Substitutions in a minibinder against an LprI family lysozyme inhibitor

The target is a lysozyme inhibitor LprI family protein from Gammaproteobacteria, possibly one domain of it.

Target sequence: MRNIVILITFLSFQSMADVKDEDCFNKQYLPEINNCFNNKLSINRGNLEKEYKKLETYLSNSQDHKKYLEDIIKNKQEWEKVTNDFCKLESYFVEEKTITHKIQFNQCMDRKIKHQILEVTNLYGIVSSMM

Starting binder sequence: MSEERIEQYKKDVDELISSAKGLDEEKKKKIKEYAKNVLEAIVKAKSEEEAKYAIEVLKDKVSNPKFRSFLFSYLNKRRKEILKEKS

Folding the sequences together gives this model.
Amino acid sequence: MRNIVILITFLSFQSMADVKDEDCFNKQYLPEINNCFNNKLSINRGNLEKEYKKLETYLSNSQDHKKYLEDIIKNKQEWEKVTNDFCKLESYFVEEKTITHKIQFNQCMDRKIKHQILEVTNLYGIVSSMM
Amino acid sequence: MSEERIEQYKKDVDELISSAKGLDEEKKKKIKEYAKNVLEAIVKAKSEEEAKYAIEVLKDKVSNPKFRSFLFSYLNKRRKEILKEKS
Repeated sequence: MRNIVILITFLSFQSMADVKDEDCFNKQYLPEINNCFNNKLSINRGNLEKEYKKLETYLSNSQDHKKYLEDIIKNKQEWEKVTNDFCKLESYFVEEKTITHKIQFNQCMDRKIKHQILEVTNLYGIVSSMM
Repeated sequence: MSEERIEQYKKDVDELISSAKGLDEEKKKKIKEYAKNVLEAIVKAKSEEEAKYAIEVLKDKVSNPKFRSFLFSYLNKRRKEILKEKS
């Protein structure tokens, strides 16, 4: 009986931990919806940085890859600027100093970051196979 | 459904519509009134279909597709919450 209670607790915890792409509109009010998008974006920014770190660490182990690594870092910085600018354009028709703008801008950024995680992960697979 | 929660939903809708660019203040005022009436109709709705129809009436009042999608996402989630509490 005590072991069954522990197993039920683990199953509930595991189910909550497996929720990705949380639908932040499940929150009740705009401030809570905004907090949900802020947290989701923060997590995905961290995941993107982890993928870049894997790639950068792999490439930094050899001087033969120095120029390629420098080009990747430059591309990363340019991607960040272009993406931020695009999400400002996508949210242009909402007043900038509103919670609605913050949510819509962060939705755009989160979408772009999730896509970039896949791109950097794929690039790591290519690099680790070929170099 | 508490009156306090419905009033907060109305405040959220007011903020959403106030944030839109490209609508004059008279059009914003009319859209705000429509949206508040939608919330009241959802509270009074006797079926899921009645509540969904109340939201659909706004479809031709909001032309910006991103803003309409956001407003409808908010309203549809509040609809589900309101109906859940009535059952």

Every structure and outcome here comes from prediction, and none from experiment.

The first candidate, Q8R, comes out ahead of the starting design in the prediction. Gln8, in the binder's first helix, packs on the target's Tyr29, and arginine does the same, perhaps covering the ring better with its longer chain and flat guanidinium. Nearby, the binder's Asp12 gains contact with Tyr29, while its Tyr9 stops packing on the target's Gln28. Arg8 is carried forward.

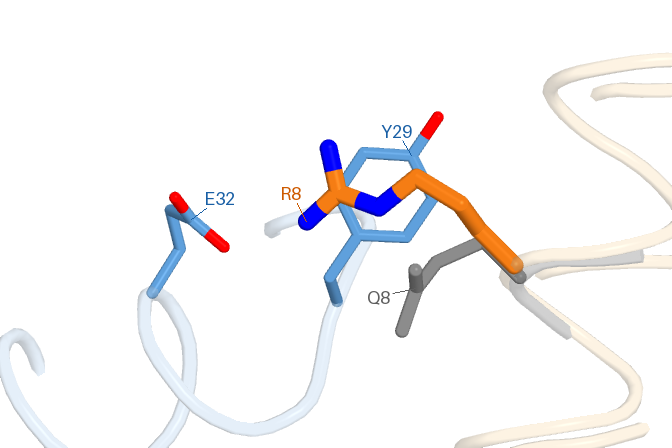
Q8R beside the target's Tyr29 and Glu32, with the old side chain in gray, the new one in orange and target residues in blue. Each close-up shows one of several predicted models, with close polar atoms joined by dashes; the text goes by what most predictions agree on, which may be fewer bonds.

R8T is predicted to diminish binding sharply. Arginine lies against the target's Tyr29, whereas with threonine the binder has no reliable placement. A short, branched side chain probably cannot reach the ring as glutamine and arginine do, and it suits a helix less well.

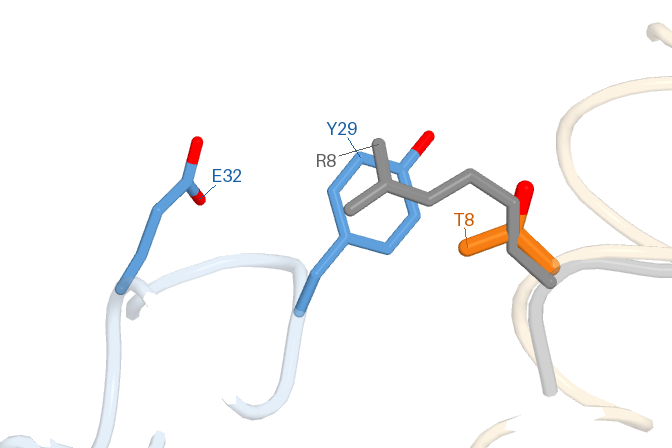
R8T with the target's Tyr29 and Glu32.

R78K ranks higher than the best design so far and is kept. From the binder's fourth helix, Arg78 hydrogen bonds to the backbone of the target's Phe25, Lys27 and Gln28. Lysine retains the bonds to Lys27 and Gln28 and still packs on Gln28. Losing a bond hardly explains a gain, though the compact amino group may fit this loop more easily.

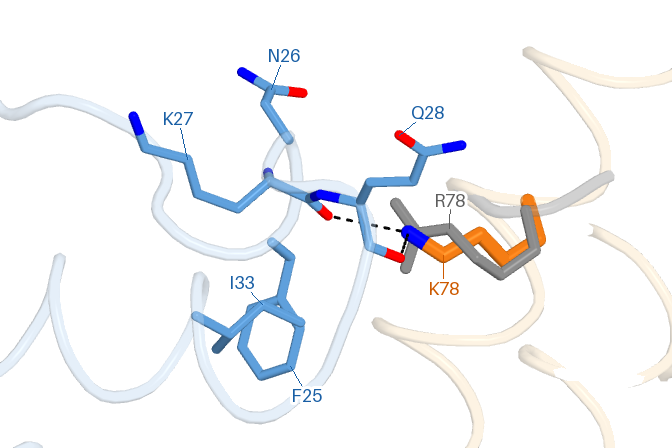
R78K with the target's Phe25, Asn26, Lys27, Gln28 and Ile33.

E15L/S73W brings a large predicted loss. In the binder's first helix, Glu15 packs on the target's Leu30 and Ile99, and leucine reaches only Ile99. In the fourth helix, tryptophan meets the target's Phe25 as Ser73 does. Contacts shift elsewhere too, with the binder's Leu16 leaving the target's Thr100 and its Lys66 moving from Glu90 to Phe93. The added bulk may unsettle the fit, but neither substitution can be blamed alone.

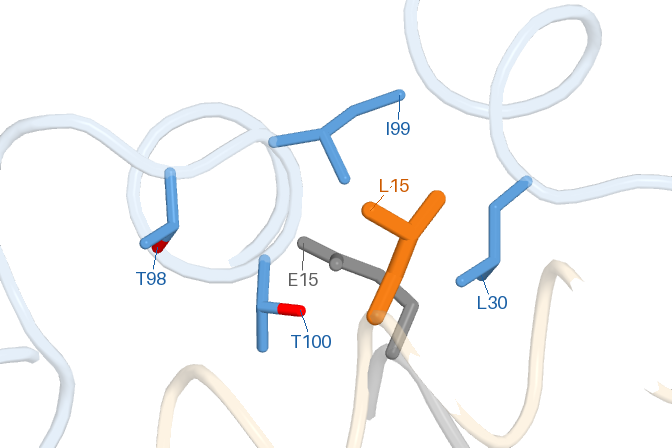
E15L with the target's Leu30, Thr98, Ile99 and Thr100.

S19V/K66N falls far behind in the prediction. Ser19, in the binder's first helix, makes a backbone-to-backbone hydrogen bond with the target's Glu95 and packs on Thr98. Lys66, in the fourth helix, lies against the target's Glu90, close to Arg111. The variant's position on the target is uncertain, and either crowding by valine or the loss of lysine's reach and charge could be responsible.

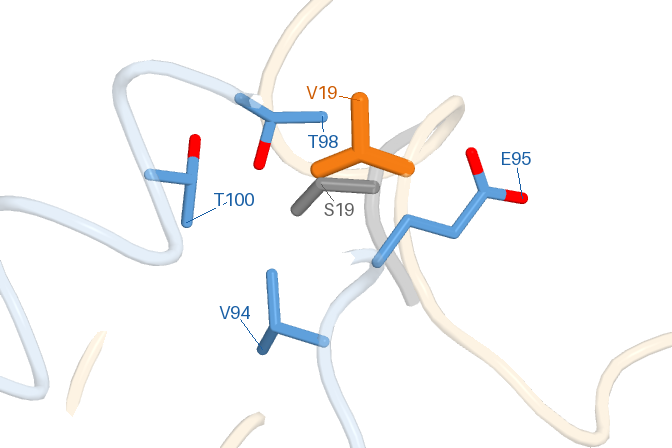
S19V with the target's Val94, Glu95, Thr98 and Thr100.

R5K is predicted to be tolerated, ranking about level with the best design so far. Both side chains only graze the target's Gln28 and Tyr29 from the first helix, so exchanging one positive residue for another changes little. The binder keeps Arg5.

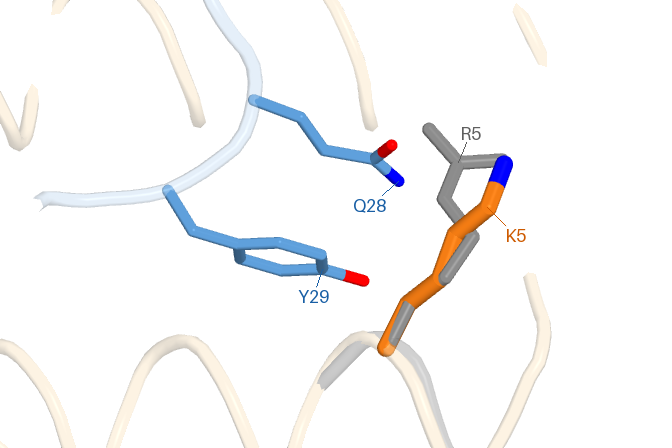
R5K with the target's Gln28 and Tyr29.

F70Y is predicted to be very damaging. Phe70, in the binder's fourth helix, rests on a hydrophobic patch formed by the target's Phe25, Leu30 and Ile103. With tyrosine, no convincing complex emerges. The added hydroxyl presumably lacks either room or a hydrogen bonding partner there.

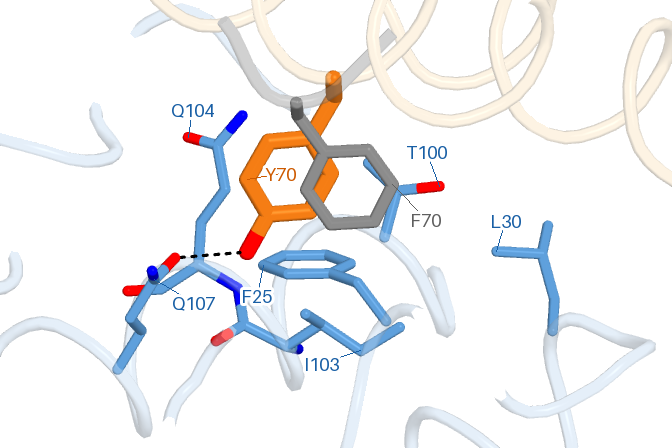
F70Y among the target's Phe25, Leu30, Thr100, Ile103, Gln104 and Gln107.

F70H ranks far lower than the best design so far. Histidine puts a smaller, polar ring in place of the one covering the target's Phe25, Leu30 and Ile103, and the docking becomes unreliable. Together with tyrosine, it suggests that this patch needs a nonpolar side chain and that aromaticity alone is insufficient.

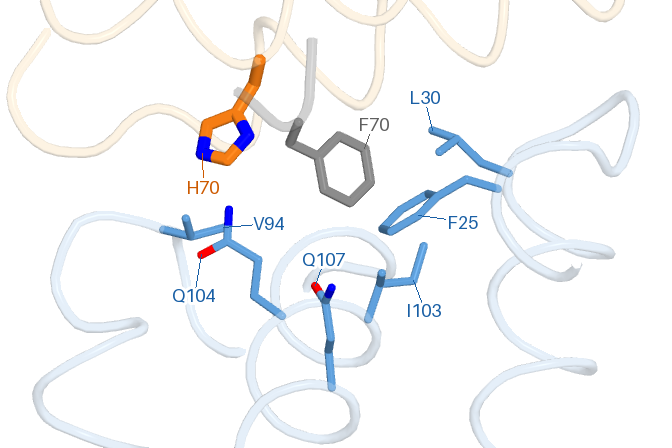
F70H among the target's Phe25, Leu30, Val94, Ile103, Gln104 and Gln107.

With D12N, predicted binding diminishes steeply. Asp12, in the binder's first helix, packs on the target's Tyr29 and Leu30 and hydrogen bonds to the Leu30 backbone. Asparagine has almost the same shape, yet leaves the binder without a settled position. The charge probably matters, since a carboxylate accepts a bond from a backbone NH more strongly than a neutral amide does.

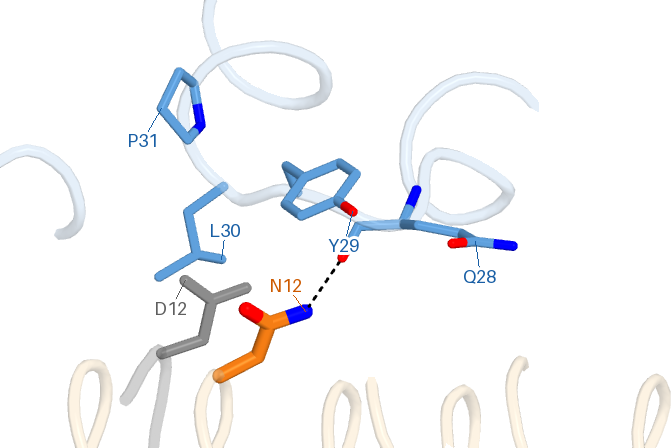
D12N with the target's Gln28, Tyr29, Leu30 and Pro31.

L16K comes out far behind in the prediction. Leu16 sits a helical turn beyond the binder's Asp12 and packs on the target's Leu30 and Thr100. The lysine variant cannot be placed with confidence, plausibly because it brings a long, charged side chain into a spot with nothing to offset the charge.

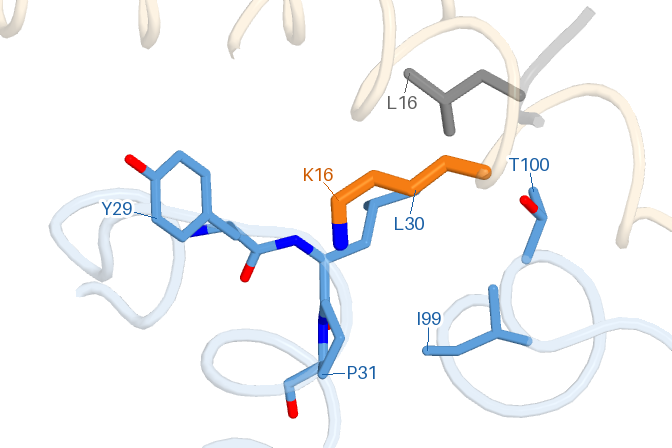
L16K, with the variant laid onto the earlier design's pose, near the target's Tyr29, Leu30, Pro31, Ile99 and Thr100.

R8Q/E40K is a predicted loss. Glutamine at binder position 8 packs on the target's Tyr29, as arginine does, while position 40, in the second helix, has no lasting target contact as glutamate or lysine. The result agrees with the earlier preference for arginine over glutamine, although an indirect effect of Lys40 cannot be excluded.

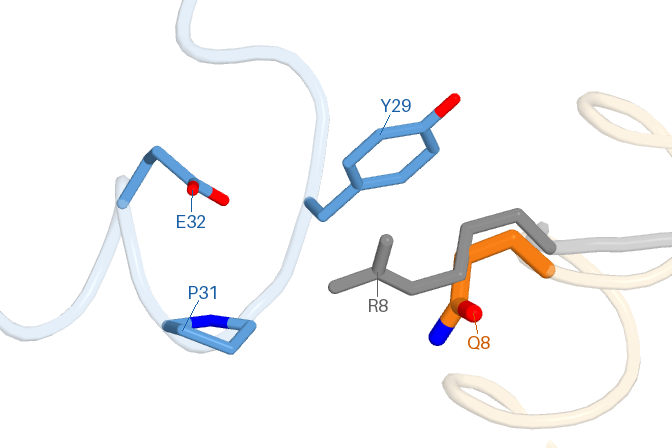
R8Q with the target's Tyr29, Pro31 and Glu32.

A20F/K66E ranks lower. In the loop after the binder's first helix, phenylalanine packs on the target's Phe93, which Ala20 only brushes, and the binder's Glu15 gains a hydrogen bond to the target's Thr100. At binder position 66, however, lysine's packing on the target's Glu90 gives way to a negative charge close to that same acid. Repulsion is a reasonable explanation, though the substitutions are not tested separately.

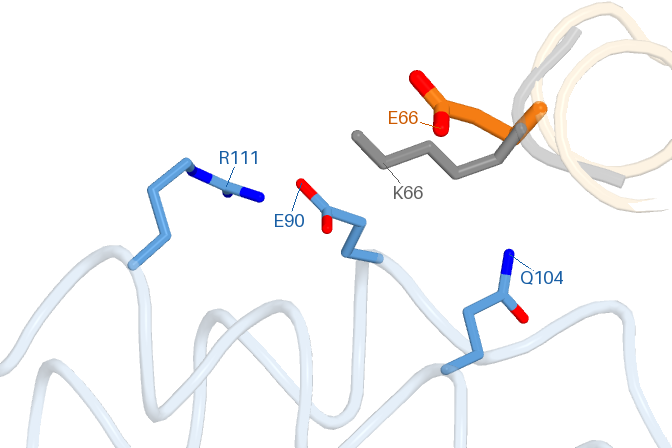
K66E with the target's Glu90, Gln104 and Arg111.

D12S/S73N is predicted to be severely damaging. It removes the binder carboxylate that bonds to the target's Leu30 backbone and enlarges the serine lying on the target's Phe25. No dependable arrangement of the two chains remains. Given D12N, losing the aspartate could be enough, but Asn73 may contribute.

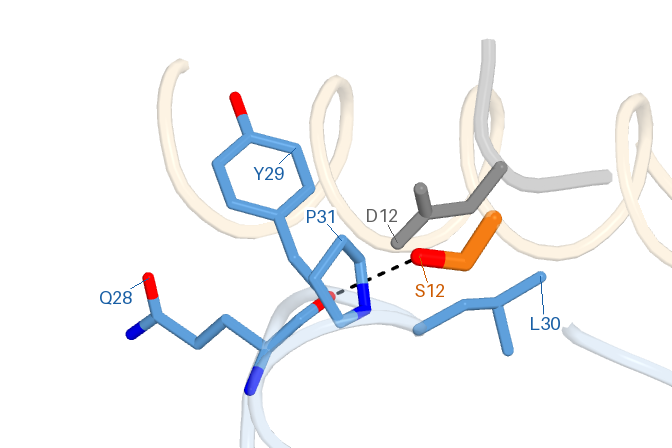
D12S with the target's Gln28, Tyr29, Leu30 and Pro31.

For K77Y/K78D, the prediction is a heavy loss. In the binder's fourth helix, Lys77 packs on the target's Phe25 and hydrogen bonds to Asn26, while Lys78 bonds to the backbone of Lys27 and Gln28. The variant has no well-defined binding mode. Aspartate cannot donate hydrogen bonds to backbone carbonyls, and tyrosine may be too bulky, but their effects cannot be separated.

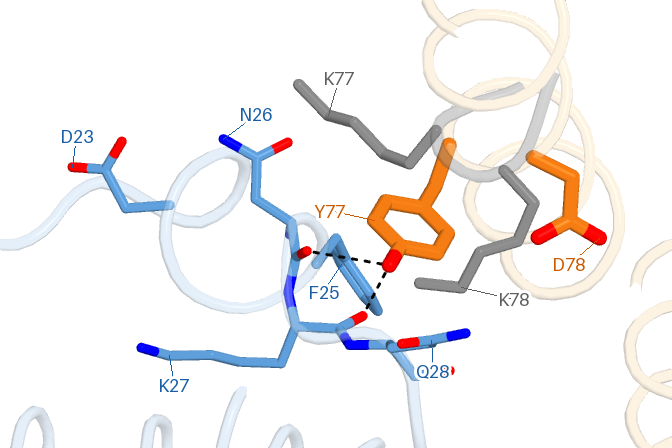
K77Y/K78D with the target's Asp23, Phe25, Asn26, Lys27 and Gln28.

K21Y is predicted to diminish binding greatly. From the loop after the binder's first helix, Lys21 lies along the target's Tyr92, Phe93, Val94 and Glu95, hydrogen bonding to the Tyr92 backbone and pairing its own backbone with that of Phe93. Tyrosine leaves the complex poorly determined, probably because a rigid ring cannot follow this loop as a flexible, amine-tipped chain can.

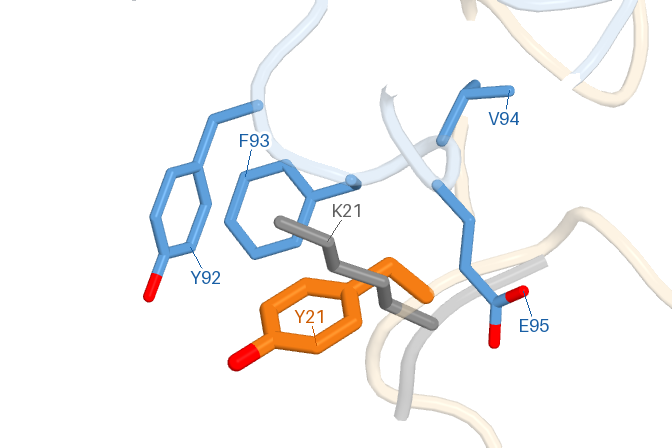
K21Y with the target's Tyr92, Phe93, Val94 and Glu95.

L16S is predicted to boost binding and becomes the best design so far. Serine gives up leucine's packing on the target's Leu30 and Thr100 and hydrogen bonds to Thr100 instead. The binder's Glu15 also loses contact with Leu30 and Ile99, while its Lys77 now packs on the target's Asn26. Unlike lysine, serine is small and neutral, and a well-placed hydroxyl seems to be worth more here than hydrophobic bulk.

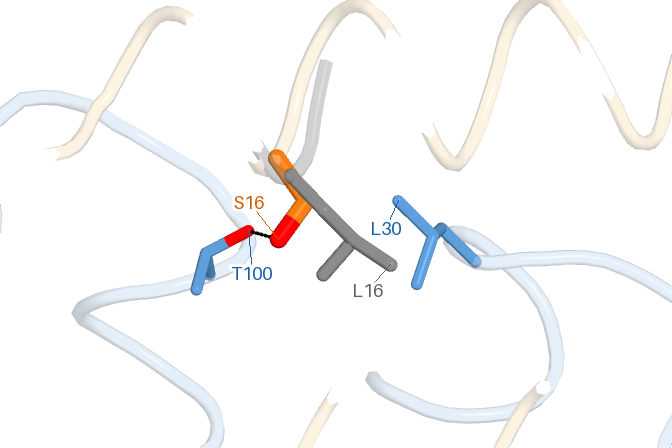
L16S with the target's Leu30 and Thr100.

K77G comes out ahead in the prediction and is retained. By this point the binder's Lys77 forms a salt bridge with the target's Asp23, packs on Phe25 and Asn26, and hydrogen bonds to Asn26. Glycine scarcely reaches Phe25 and Asn26. The binder's Tyr9 regains packing on the target's Gln28, but its Asp12, Phe67 and Phe70 lose packing on Tyr29, Thr100 and Leu30, respectively. These contacts do not explain the gain, particularly as glycine usually weakens a helix.

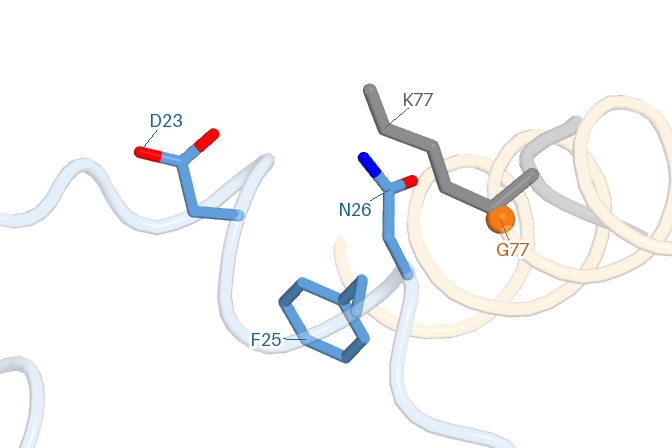
K77G with the target's Asp23, Phe25 and Asn26.

K21S ranks lower than the best design so far. Serine preserves the backbone pairing and packing with the target's Phe93, but loses lysine's bond to Tyr92 and its packing on Val94 and Glu95. Renewed contact between the binder's Asp12 and the target's Tyr29 does not make up the difference. Serine seems to fit where tyrosine does not, while being too short to do lysine's job.

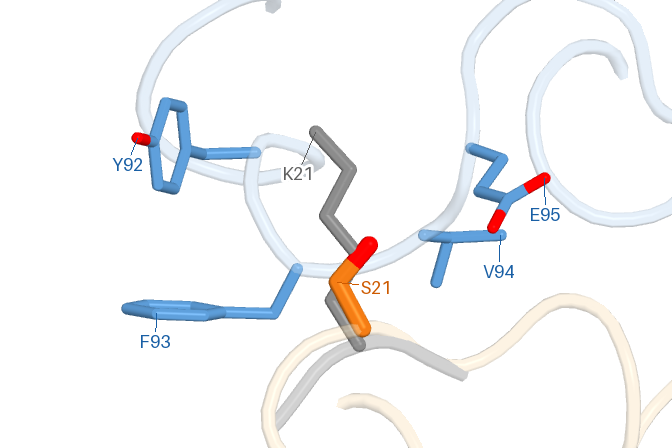
K21S with the target's Tyr92, Phe93, Val94 and Glu95.

I31L/E81L is predicted to be advantageous, and both substitutions are kept. Position 31, in the binder's second helix, makes no consistent target contact before or after. In the fourth helix, Glu81 packs on the target's Asn26, and leucine extends that contact to Gln28. The binder's Tyr9 also gains a hydrogen bond to Gln28, and its Ser16 packs on the target's Thr100. The wider packing of Leu81 is a plausible cause, but Leu31 could help through the binder's fold.

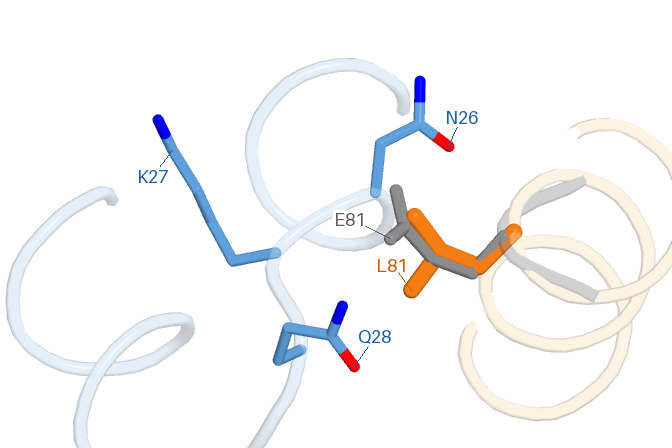
E81L with the target's Asn26, Lys27 and Gln28.

The best design overall carries Q8R/L16S/I31L/K77G/R78K/E81L. It ranks far higher than the starting design, and its interface is predicted with confidence.

Final binder sequence: MSEERIERYKKDVDESISSAKGLDEEKKKKLKEYAKNVLEAIVKAKSEEEAKYAIEVLKDKVSNPKFRSFLFSYLNGKRKLILKEKS

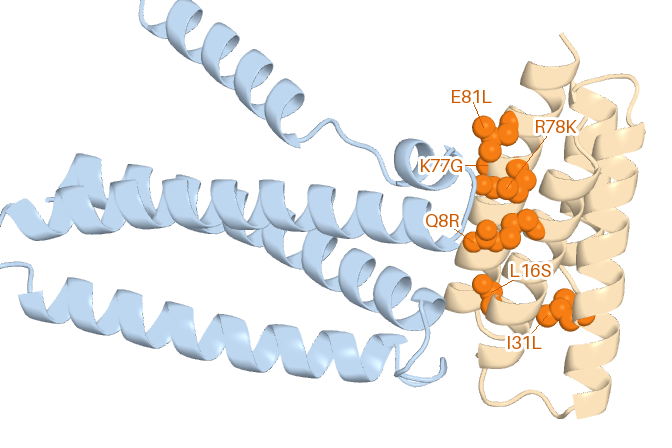
The final complex, with the target in pale blue, the binder in pale orange and side chains that differ from the start as orange spheres.

Against this target, the predictions favor a nonpolar ring surrounded by well-matched hydrogen bonds. The binder's Phe70 covers the target's Phe25, Thr100, Ile103 and Gln104 in the final model, with Ser73 on Phe25 and Tyr74 on Leu30 and Ile33. Exposed target backbone is best met by an aspartate at binder position 12 for Leu30, a lysine at 21 for Tyr92 and a lysine at 78 for Phe25, Lys27 and Gln28. The binder's own backbone at 19 and 21 pairs with the target's Glu95 and Phe93.

Around these, the predictions prefer a long arginine at binder position 8 against the target's Tyr29, a small hydroxyl at 16 for Thr100 and no side chain at 77. Lys66 opposite the target's Glu90 and Leu81 on Asn26 and Gln28 also look suitable, though that evidence comes from paired substitutions. What they argue against at the binder's positions is a polar ring at 70, a neutral replacement at 12, lysine at 16, a short, branched residue at 8, and either a bulky ring or a short side chain at 21.